# A nanobody interface with the antitoxin YxxD

The starting design was a 120-residue nanobody that sat against the Bacillota antitoxin YxxD, using all three complementarity-determining regions (CDRs). No binder described here was made or assayed; all structures and outcomes are computed.

Target sequence: MEVGYGFLKSKVDNINRIMDPESVLDFRLRQYDFEFYPDIEIYNQFEDDKLVFFEANEVALLSIGFAAENKGKIYYYDKEIAPNLVEFLERLMEDDTFYYDLI

Starting nanobody: QVQLQESGGGLVQAGGSLRLSCAASGSLFLILVMGWYRQAPGKQRELVAAIDILGNTDYANSVKGRFTISRDNAANTVYLQMNSLKPEDTAVYYCNVFLLGGDINTYDYWGQGTQVTVSS

Computed backbone of the complex, before any changes:
């Protein structure tokens, strides 16, 4: 199974979108769909070592760490919700609310 | 589905220079970090240099000031310019790419390694 962009199934009407490269850049640059995204400035403080890549639901965006100390970890803001992408996707496929208590 | 093509190693005299290249191809989605590790006989593999998607770089103390990492995002290629080479730089150098894409179980990809030998 390969990781790519697109919408994953949801049991609870979550968005569950792995953002395509253009959307990842648009978020980083605050362009188009993300120009006026509510409360987007909160993410500014977490972007030096994390990259937003996943739209969980209407209010939560998730990121992946790329610095040496957090490489591959999955976050909401500065809160680790999974230790790596594989575990994140496996847990998401089993129950896409698994991280609700963490955020 | 992800292939890494390494080049640029070889034999060089101390004080000389080499440039390593590593190009990623295949089922790529998003390349977050590219870098180089090295392993000398009887030693553990160690980070040499890495560059992230934002252009931030990290270098081992032993190579700082002598090696320069750079990245061509359009070509999905990372380069390591190695100047003022010393015999202790002798090692197999491995390209490493951390990316989203490819197999769900694999997001770290490693090259086959290229030998760098620095003679006295």
């Amino acid at each position: 199974m390969e990781v790519g962009y697109g919408f994953l199934k949801s049991k609870v009407d979550n968005i569950n979108r792995i953002m395509d490269p253009e959307s990842v850049l648009d978020f980083r640059l605050r362009q188009y769909d993300f120009e006026f995204y509510p409360d987007i400035e909160i993410y500014n403080q977490f972007e030096d070592d994390k990259l937003v890549f996943f739209e969980a639901n209407e209010v939560a965006l998730l990121s992946i760490g790329f610095a040496a100390e957090n490489k591959g970890k999955i976050y909401y803001y500065d809160k680790e919700i999974a230790p790596n992408l594989v575990e994140f996707l496996e847990r998401l496929m089993e129950d896409d609310t698994f991280y609700y208590d963490l955020i | 589905q992800v292939q890494l093509q390494e080049s640029g190693g070889g034999l060089v005299q101390a004080g000389g220079s080499l440039r390593l290249s590593c190009a990623a191809s295949g089922s790529l989605f998003l390349i977050l970090v590219m870098g180089w590790y090295r392993q000398a006989p009887g030693k553990q593999r160690e980070l040499v240099a890495a560059i992230d998607i934002l252009g931030n770089t990290d270098y081992a103390n032993s190579v700082k000031g002598r090696f320069t990492i750079s990245r061509d995002n359009a070509a999905n290629t990372v380069y390591l310019q190695m100047n003022s080479l010393k015999p202790e730089d002798t090692a197999v150098y491995y390209c490493n790419v951390f990316l989203l894409g490819g197999d769900i179980n694999t997001y770290d990809y490693w090259g086959q390694g290229t030998q760098v030998t620095v003679s006295s």

Numbering is sequential along each chain and follows no antibody scheme. Residues belong to the nanobody unless labelled as the target's.

Leu32 and Val33 of CDR1 and Asp52 and Leu54 of CDR2 surrounded target Phe66. CDR3 reached from the target's N-terminus to its Lys71, which formed a salt bridge with Asp108. Each design was made from, and compared with, the best so far, called the template.

## CDR1, CDR3 and the target's N-terminus

The first design carried Phe29→Asp/Asp103→Ser/Ile104→Tyr/Tyr107→Glu. Phe29 and Asp103 had only grazed the target, while Ile104 lay against target Met1, Val3 and Leu89, and Tyr107 against target Leu85. It was a poorer predicted binder, with no reliable pose. Disturbing two hydrophobic contacts at once may have loosened CDR3.

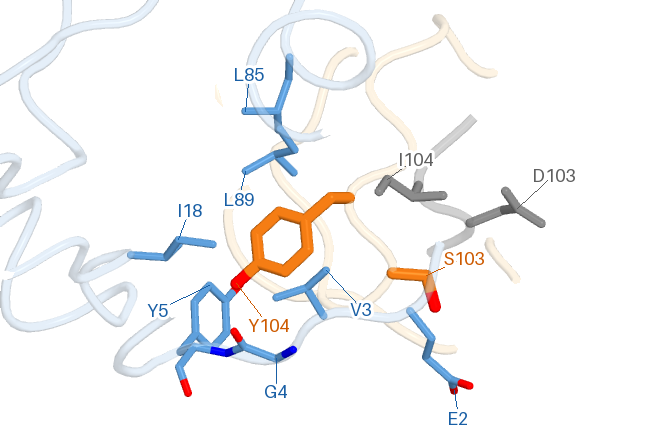
Ile104→Tyr and Asp103→Ser near target Glu2, Val3 and Leu89, with old side chains gray, new ones orange and target residues blue. In every panel, a dashed line is a polar contact in that particular model; the text goes by what most predictions agree on, which may be fewer bonds.

Leu32→His/Asn96→Val/Gly102→Thr replaced a leucine resting on target Leu51 and Phe66, along with two marginal contacts. This too gave a poorer predicted binder that could not be placed with confidence. Polar histidine probably suited that greasy patch less well.

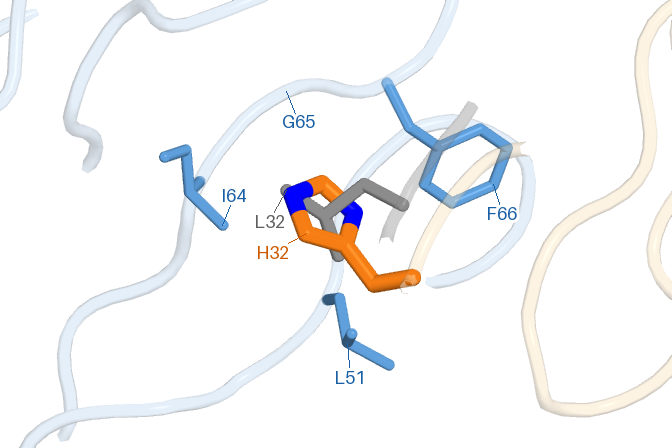
Leu32→His beside target Leu51 and Phe66.

In Phe29→Asp/Val33→Asn/Asp103→Ser/Asn105→Tyr, only Val33 had been making a substantial contact, with target Phe66. The design was a far better predicted binder and became the template. Asn33 hydrogen-bonded to the backbone of target Phe66, Tyr105 covered target Met1, Glu2 and Val86, and Asp29 met target Pro21. Framework Tyr37 gained a hydrogen bond to target Lys71. Because Asp29 and Ser103 had also appeared in the first design, Asn33 and Tyr105 were the likelier contributors, though neither was isolated.

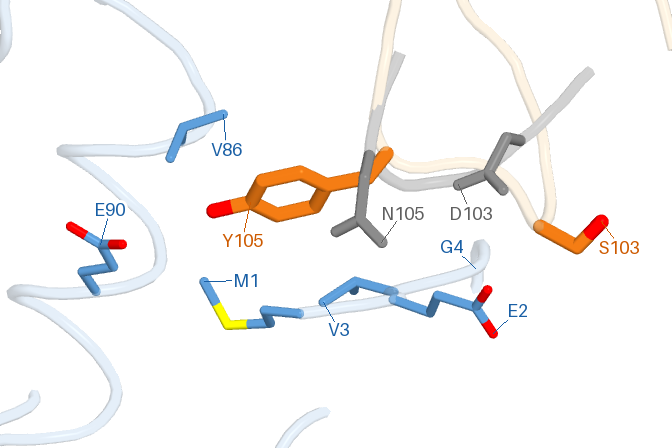
Asn105→Tyr and Asp103→Ser near target Met1, Glu2, Val3 and Val86, with the old binder laid onto the new pose.

## Around target Phe66

Ile31→Val/Asn33→Asp/Asp52→Asn altered a non-contacting residue, the new backbone hydrogen bond and a neighbor of target Phe66. The outcome was a much poorer predicted binder, without a dependable pose. Aspartate resembles asparagine in shape but lacks its hydrogen-bond donor, a plausible cause.

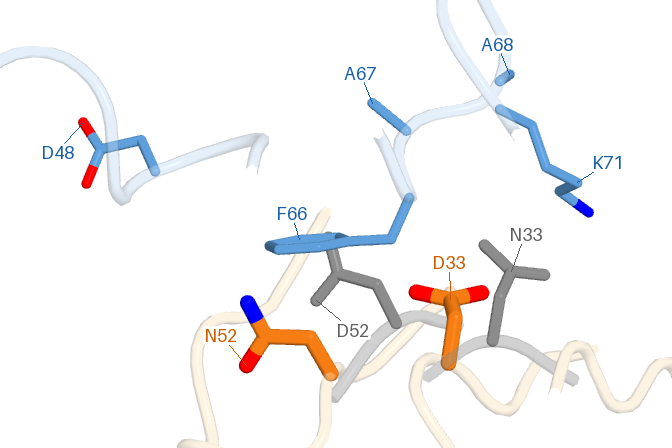
Asn33→Asp and Asp52→Asn near target Phe66, Ala67 and Lys71.

Next came Leu30→Phe/Gly102→Asp/Tyr105→Arg. Leu30 had contacted target Val24 and Leu25, Gly102 had brushed target Tyr5, and Tyr105 had covered the target's N-terminus. A far poorer predicted binder resulted, and its placement was uncertain. Arginine may have been an inadequate replacement for the aromatic ring.

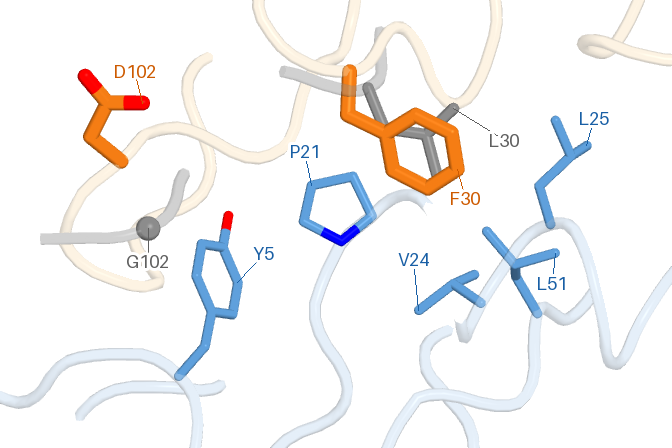
Leu30→Phe and Gly102→Asp near target Tyr5, Val24 and Leu25.

Leu54→Gln/Gly102→Trp/Ile104→Ala changed a leucine lying against target Asp48 and Phe66, plus two lightly touching CDR3 residues. The design was a much poorer predicted binder. Yet Gln54 hydrogen-bonded to target Arg28 and the backbone of target Asp48, and Trp102 rested on target Tyr5. These added contacts did not explain the loss.

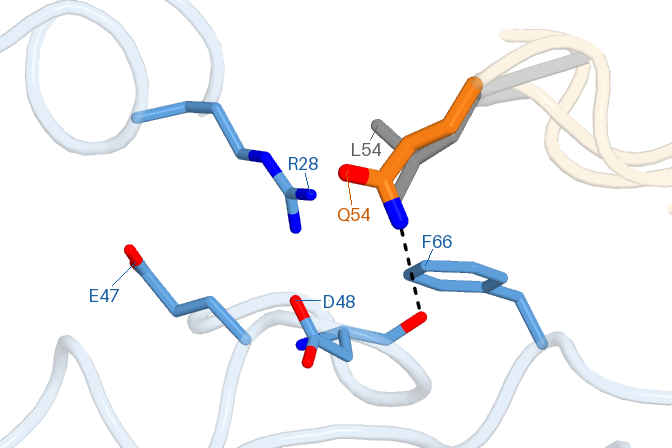
Leu54→Gln among target Arg28, Asp48 and Phe66.

The same glutamine appeared in Leu54→Gln/Phe98→Trp/Tyr105→Arg, which also replaced the rings lying on target Lys71 and Gly72 and on the target's N-terminus. Again the design was a far poorer predicted binder, this time with no clear pose. Tryptophan may have been too bulky, but both accompanying substitutions had already featured in losses.

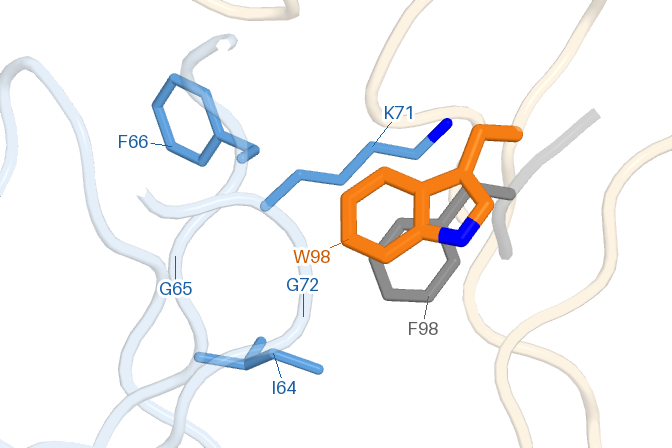
Phe98→Trp near target Phe66, Lys71 and Gly72.

In Asp29→Asn/Leu32→Phe/Ala50→Leu/Ile53→Tyr, Asp29 had contacted target Pro21, Ala50 had skimmed target Ala68, and Leu32 and Ile53 had flanked target Phe66. This made a much poorer predicted binder with no trustworthy pose. Three larger side chains may have crowded the target's loop.

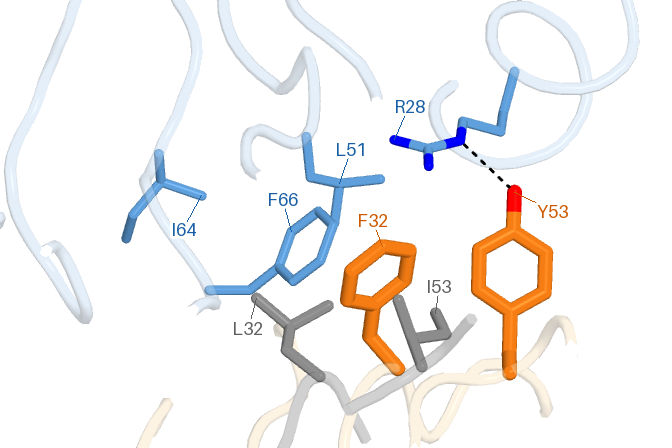
Leu32→Phe and Ile53→Tyr around target Leu51 and Phe66.

Asp52→Met/Ile53→Val/Tyr107→Glu changed two neighbors of target Phe66 and the tyrosine on target Leu85. As a better predicted binder, it became the template. Met52 lay along target Phe66 and Ala67, a nonpolar surface that probably suited it better than aspartate. Val53 stayed on that phenylalanine, while Glu107 made no steady contact.

The pose also shifted. Leu54 moved from target Asp48 to target Arg28, Leu32 regained target Leu51, and Tyr37 lost its hydrogen bond. Tyr105 now lay among target Val3, Tyr5, Ile18, Phe53 and Leu85 and hydrogen-bonded to the backbone of target Met19.

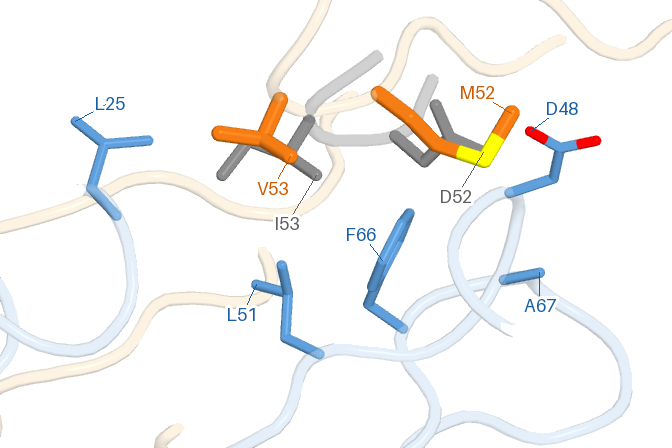
Asp52→Met and Ile53→Val near target Leu51, Phe66 and Ala67.

## CDR2 and target Arg28

Leu54→Phe/Ser103→His/Tyr105→Ser/Thr106→Ser altered the contact with target Arg28, a residue pairing backbones with target Val3, the nestled tyrosine and a contact with target Ile64. The design was a far poorer predicted binder. Phe54 reached target Leu25, Arg28 and Leu51, but His103 lost the backbone pairing, Ser105 merely grazed target Met1, and Ser106 made no steady contact. The losses in CDR3 probably outweighed any gain in CDR2.

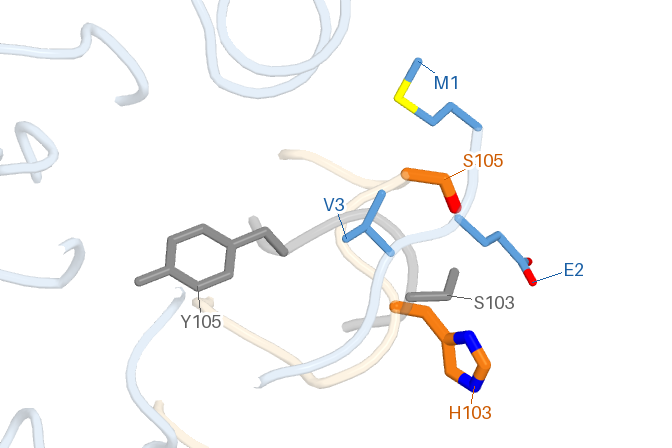
Tyr105→Ser and Ser103→His near target Met1, Glu2 and Val3, with the old binder laid onto the new pose.

Of the positions changed in Leu54→Glu/Gly55→Asp/Leu99→Tyr, only Leu54 had been in steady contact, against target Arg28. This design was a better predicted binder and became the template. Glu54 formed a salt bridge with that arginine, while Asp55 and Tyr99 made no lasting contact. Charge pairing, unavailable to leucine, glutamine or phenylalanine, was the likeliest explanation.

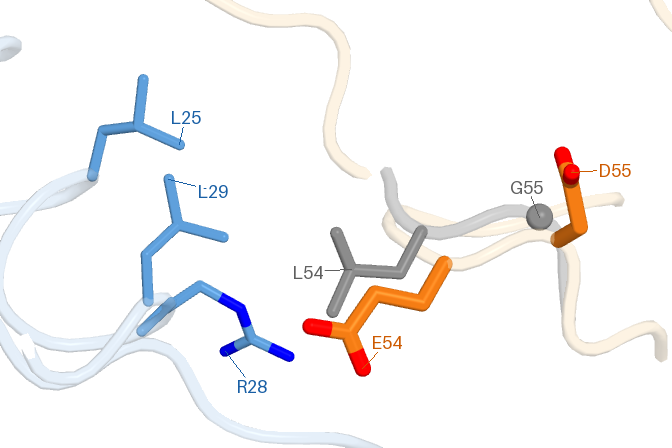
Leu54→Glu and Gly55→Asp near target Leu25 and Arg28.

## Polar contacts along the target's Phe66–Lys71 segment

Leu32→Glu/Asn56→Ser/Phe98→Leu replaced two residues touching target Phe66 and an asparagine bonded to the backbone of target Asp48. It yielded a much poorer predicted binder whose pose was unresolved. Burying a carboxylate against target Leu51 and Phe66 would be costly.

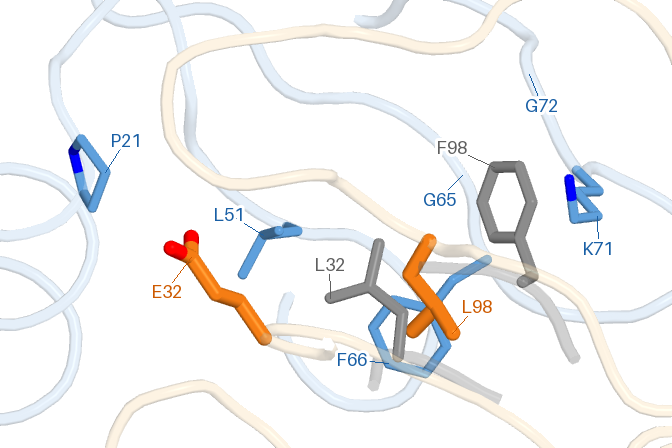
Phe98→Leu and Leu32→Glu near target Leu51, Phe66 and Lys71.

Asn33→Arg/Met52→Asn/Glu54→Leu/Tyr105→Ser changed the backbone hydrogen bond at target Phe66, the packing beside it, the salt bridge to target Arg28 and the tyrosine's hydrophobic contacts. The result was a far poorer predicted binder, with no convincing pose. Any of the four could have been responsible.

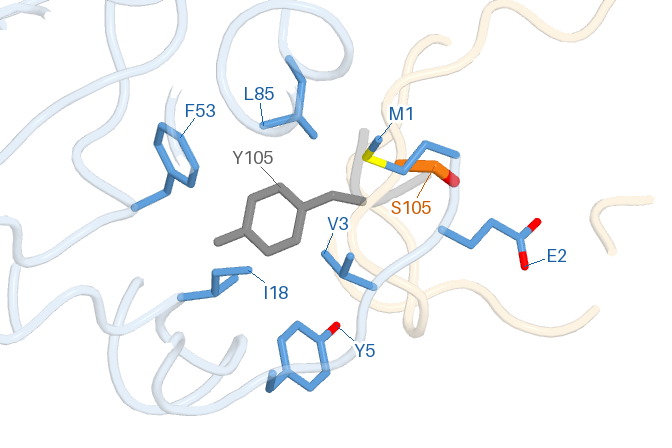
Tyr105→Ser near target Val3, Tyr5, Ile18, Phe53 and Leu85.

In Met52→Val/Asn56→Ser/Asn96→Leu, the methionine had spanned target Phe66 and Ala67, and the asparagines had hydrogen-bonded to target Asp48 and Lys71, respectively. This was a much poorer predicted binder, and no pose was secure. Valine and serine may have been too short, and leucine's side chain cannot hydrogen-bond.

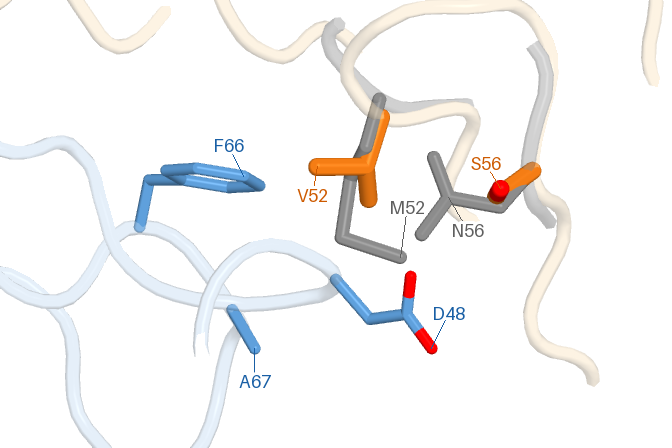
Met52→Val and Asn56→Ser near target Asp48, Phe66 and Ala67, with the variant laid onto the earlier pose.

Leu32→Lys/Asn33→Tyr/Asn96→Ser/Asp108→Trp exchanged two partners of target Phe66 and two of target Lys71. A far poorer predicted binder emerged, again without a settled position. Likely penalties included a charge in the hydrophobic patch and the loss of the lysine's counter-charge.

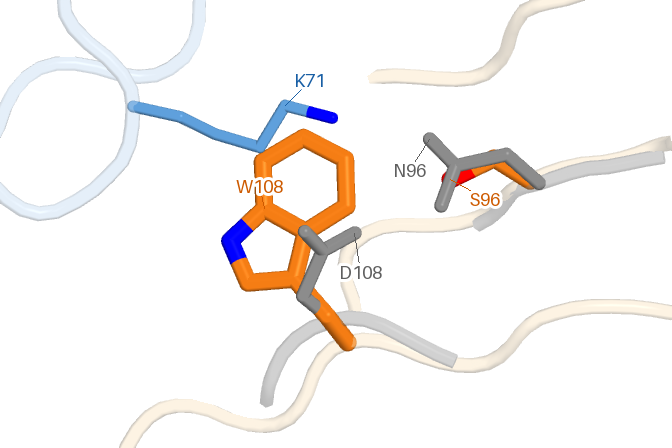
Asp108→Trp and Asn96→Ser beside target Lys71, with the variant laid onto the earlier pose.

Asn33→Leu/Ile104→Pro/Tyr105→Arg replaced the asparagine bonded to target Phe66, a lightly touching isoleucine and the nestled tyrosine. The design was a much poorer predicted binder with an indeterminate pose. Leucine could not keep the side-chain hydrogen bond, and proline may have distorted CDR3.

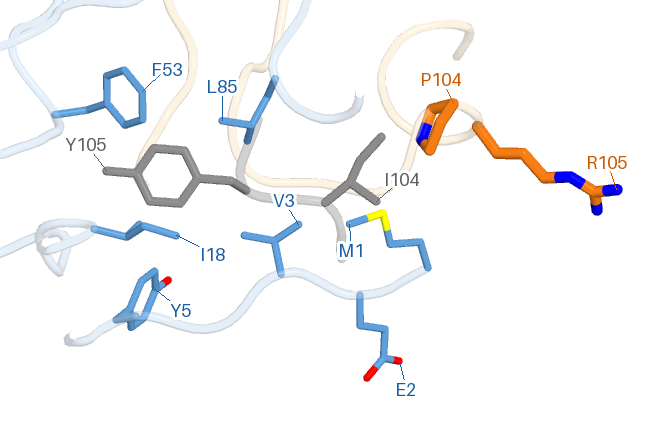
Tyr105→Arg and Ile104→Pro near target Val3, Tyr5, Phe53 and Leu85, with the variant laid onto the earlier pose.

Leu32→Gly/Asn96→Ala/Asp108→Tyr changed the leucine on target Leu51 and Phe66, together with a hydrogen bond and the salt bridge to target Lys71. It proved a far poorer predicted binder and had no reliable pose. Glycine presumably left a cavity, while the lysine lost two polar partners.

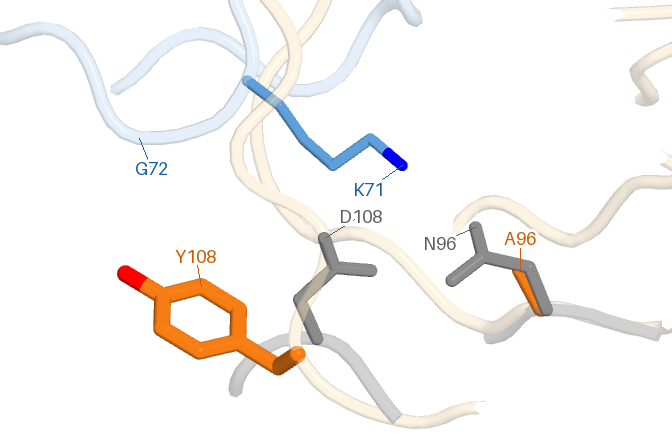
Asp108→Tyr and Asn96→Ala near target Lys71 and Gly72, with the variant laid onto the earlier pose.

## The interface as a whole

The best design was the template established by Leu54→Glu/Gly55→Asp/Leu99→Tyr, which also retained Asp29, Asn33, Met52, Val53, Ser103, Tyr105 and Glu107 from earlier templates. It was a far better predicted binder than the start, with a confidently modelled interface.

Final nanobody: QVQLQESGGGLVQAGGSLRLSCAASGSLDLILNMGWYRQAPGKQRELVAAIMVEDNTDYANSVKGRFTISRDNAANTVYLQMNSLKPEDTAVYYCNVFYLGGSIYTEDYWGQGTQVTVSS

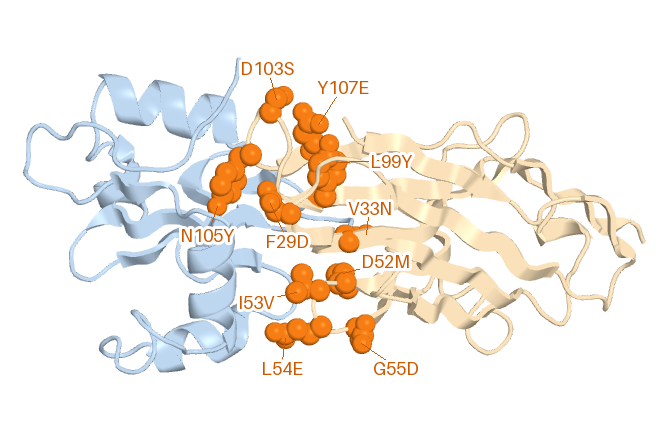
The final complex, with the target pale blue, the binder pale orange and side chains that differ from the start as orange spheres.

Because substitutions always came in groups, individual preferences remained inferences. The predictions favored surrounding target Phe66 with the aliphatic side chains of Leu32, Met52 and Val53 and the ring of Phe98, while Asn33 bonded to its backbone. They also favored aromatic Tyr105 in the largely hydrophobic patch formed by target Val3, Tyr5, Ile18, Phe53 and Leu85.

Around these patches, the predictions favored matched polar partners: Glu54 for target Arg28, Asn56 for the backbone of target Asp48, and Asp108, Asn96 and Tyr37 for target Lys71. They disfavored designs that put charge, a ring or glycine at position 32, replaced Asn33 or Phe98, exchanged Tyr105 for serine or arginine, or stripped target Lys71 of its polar partners.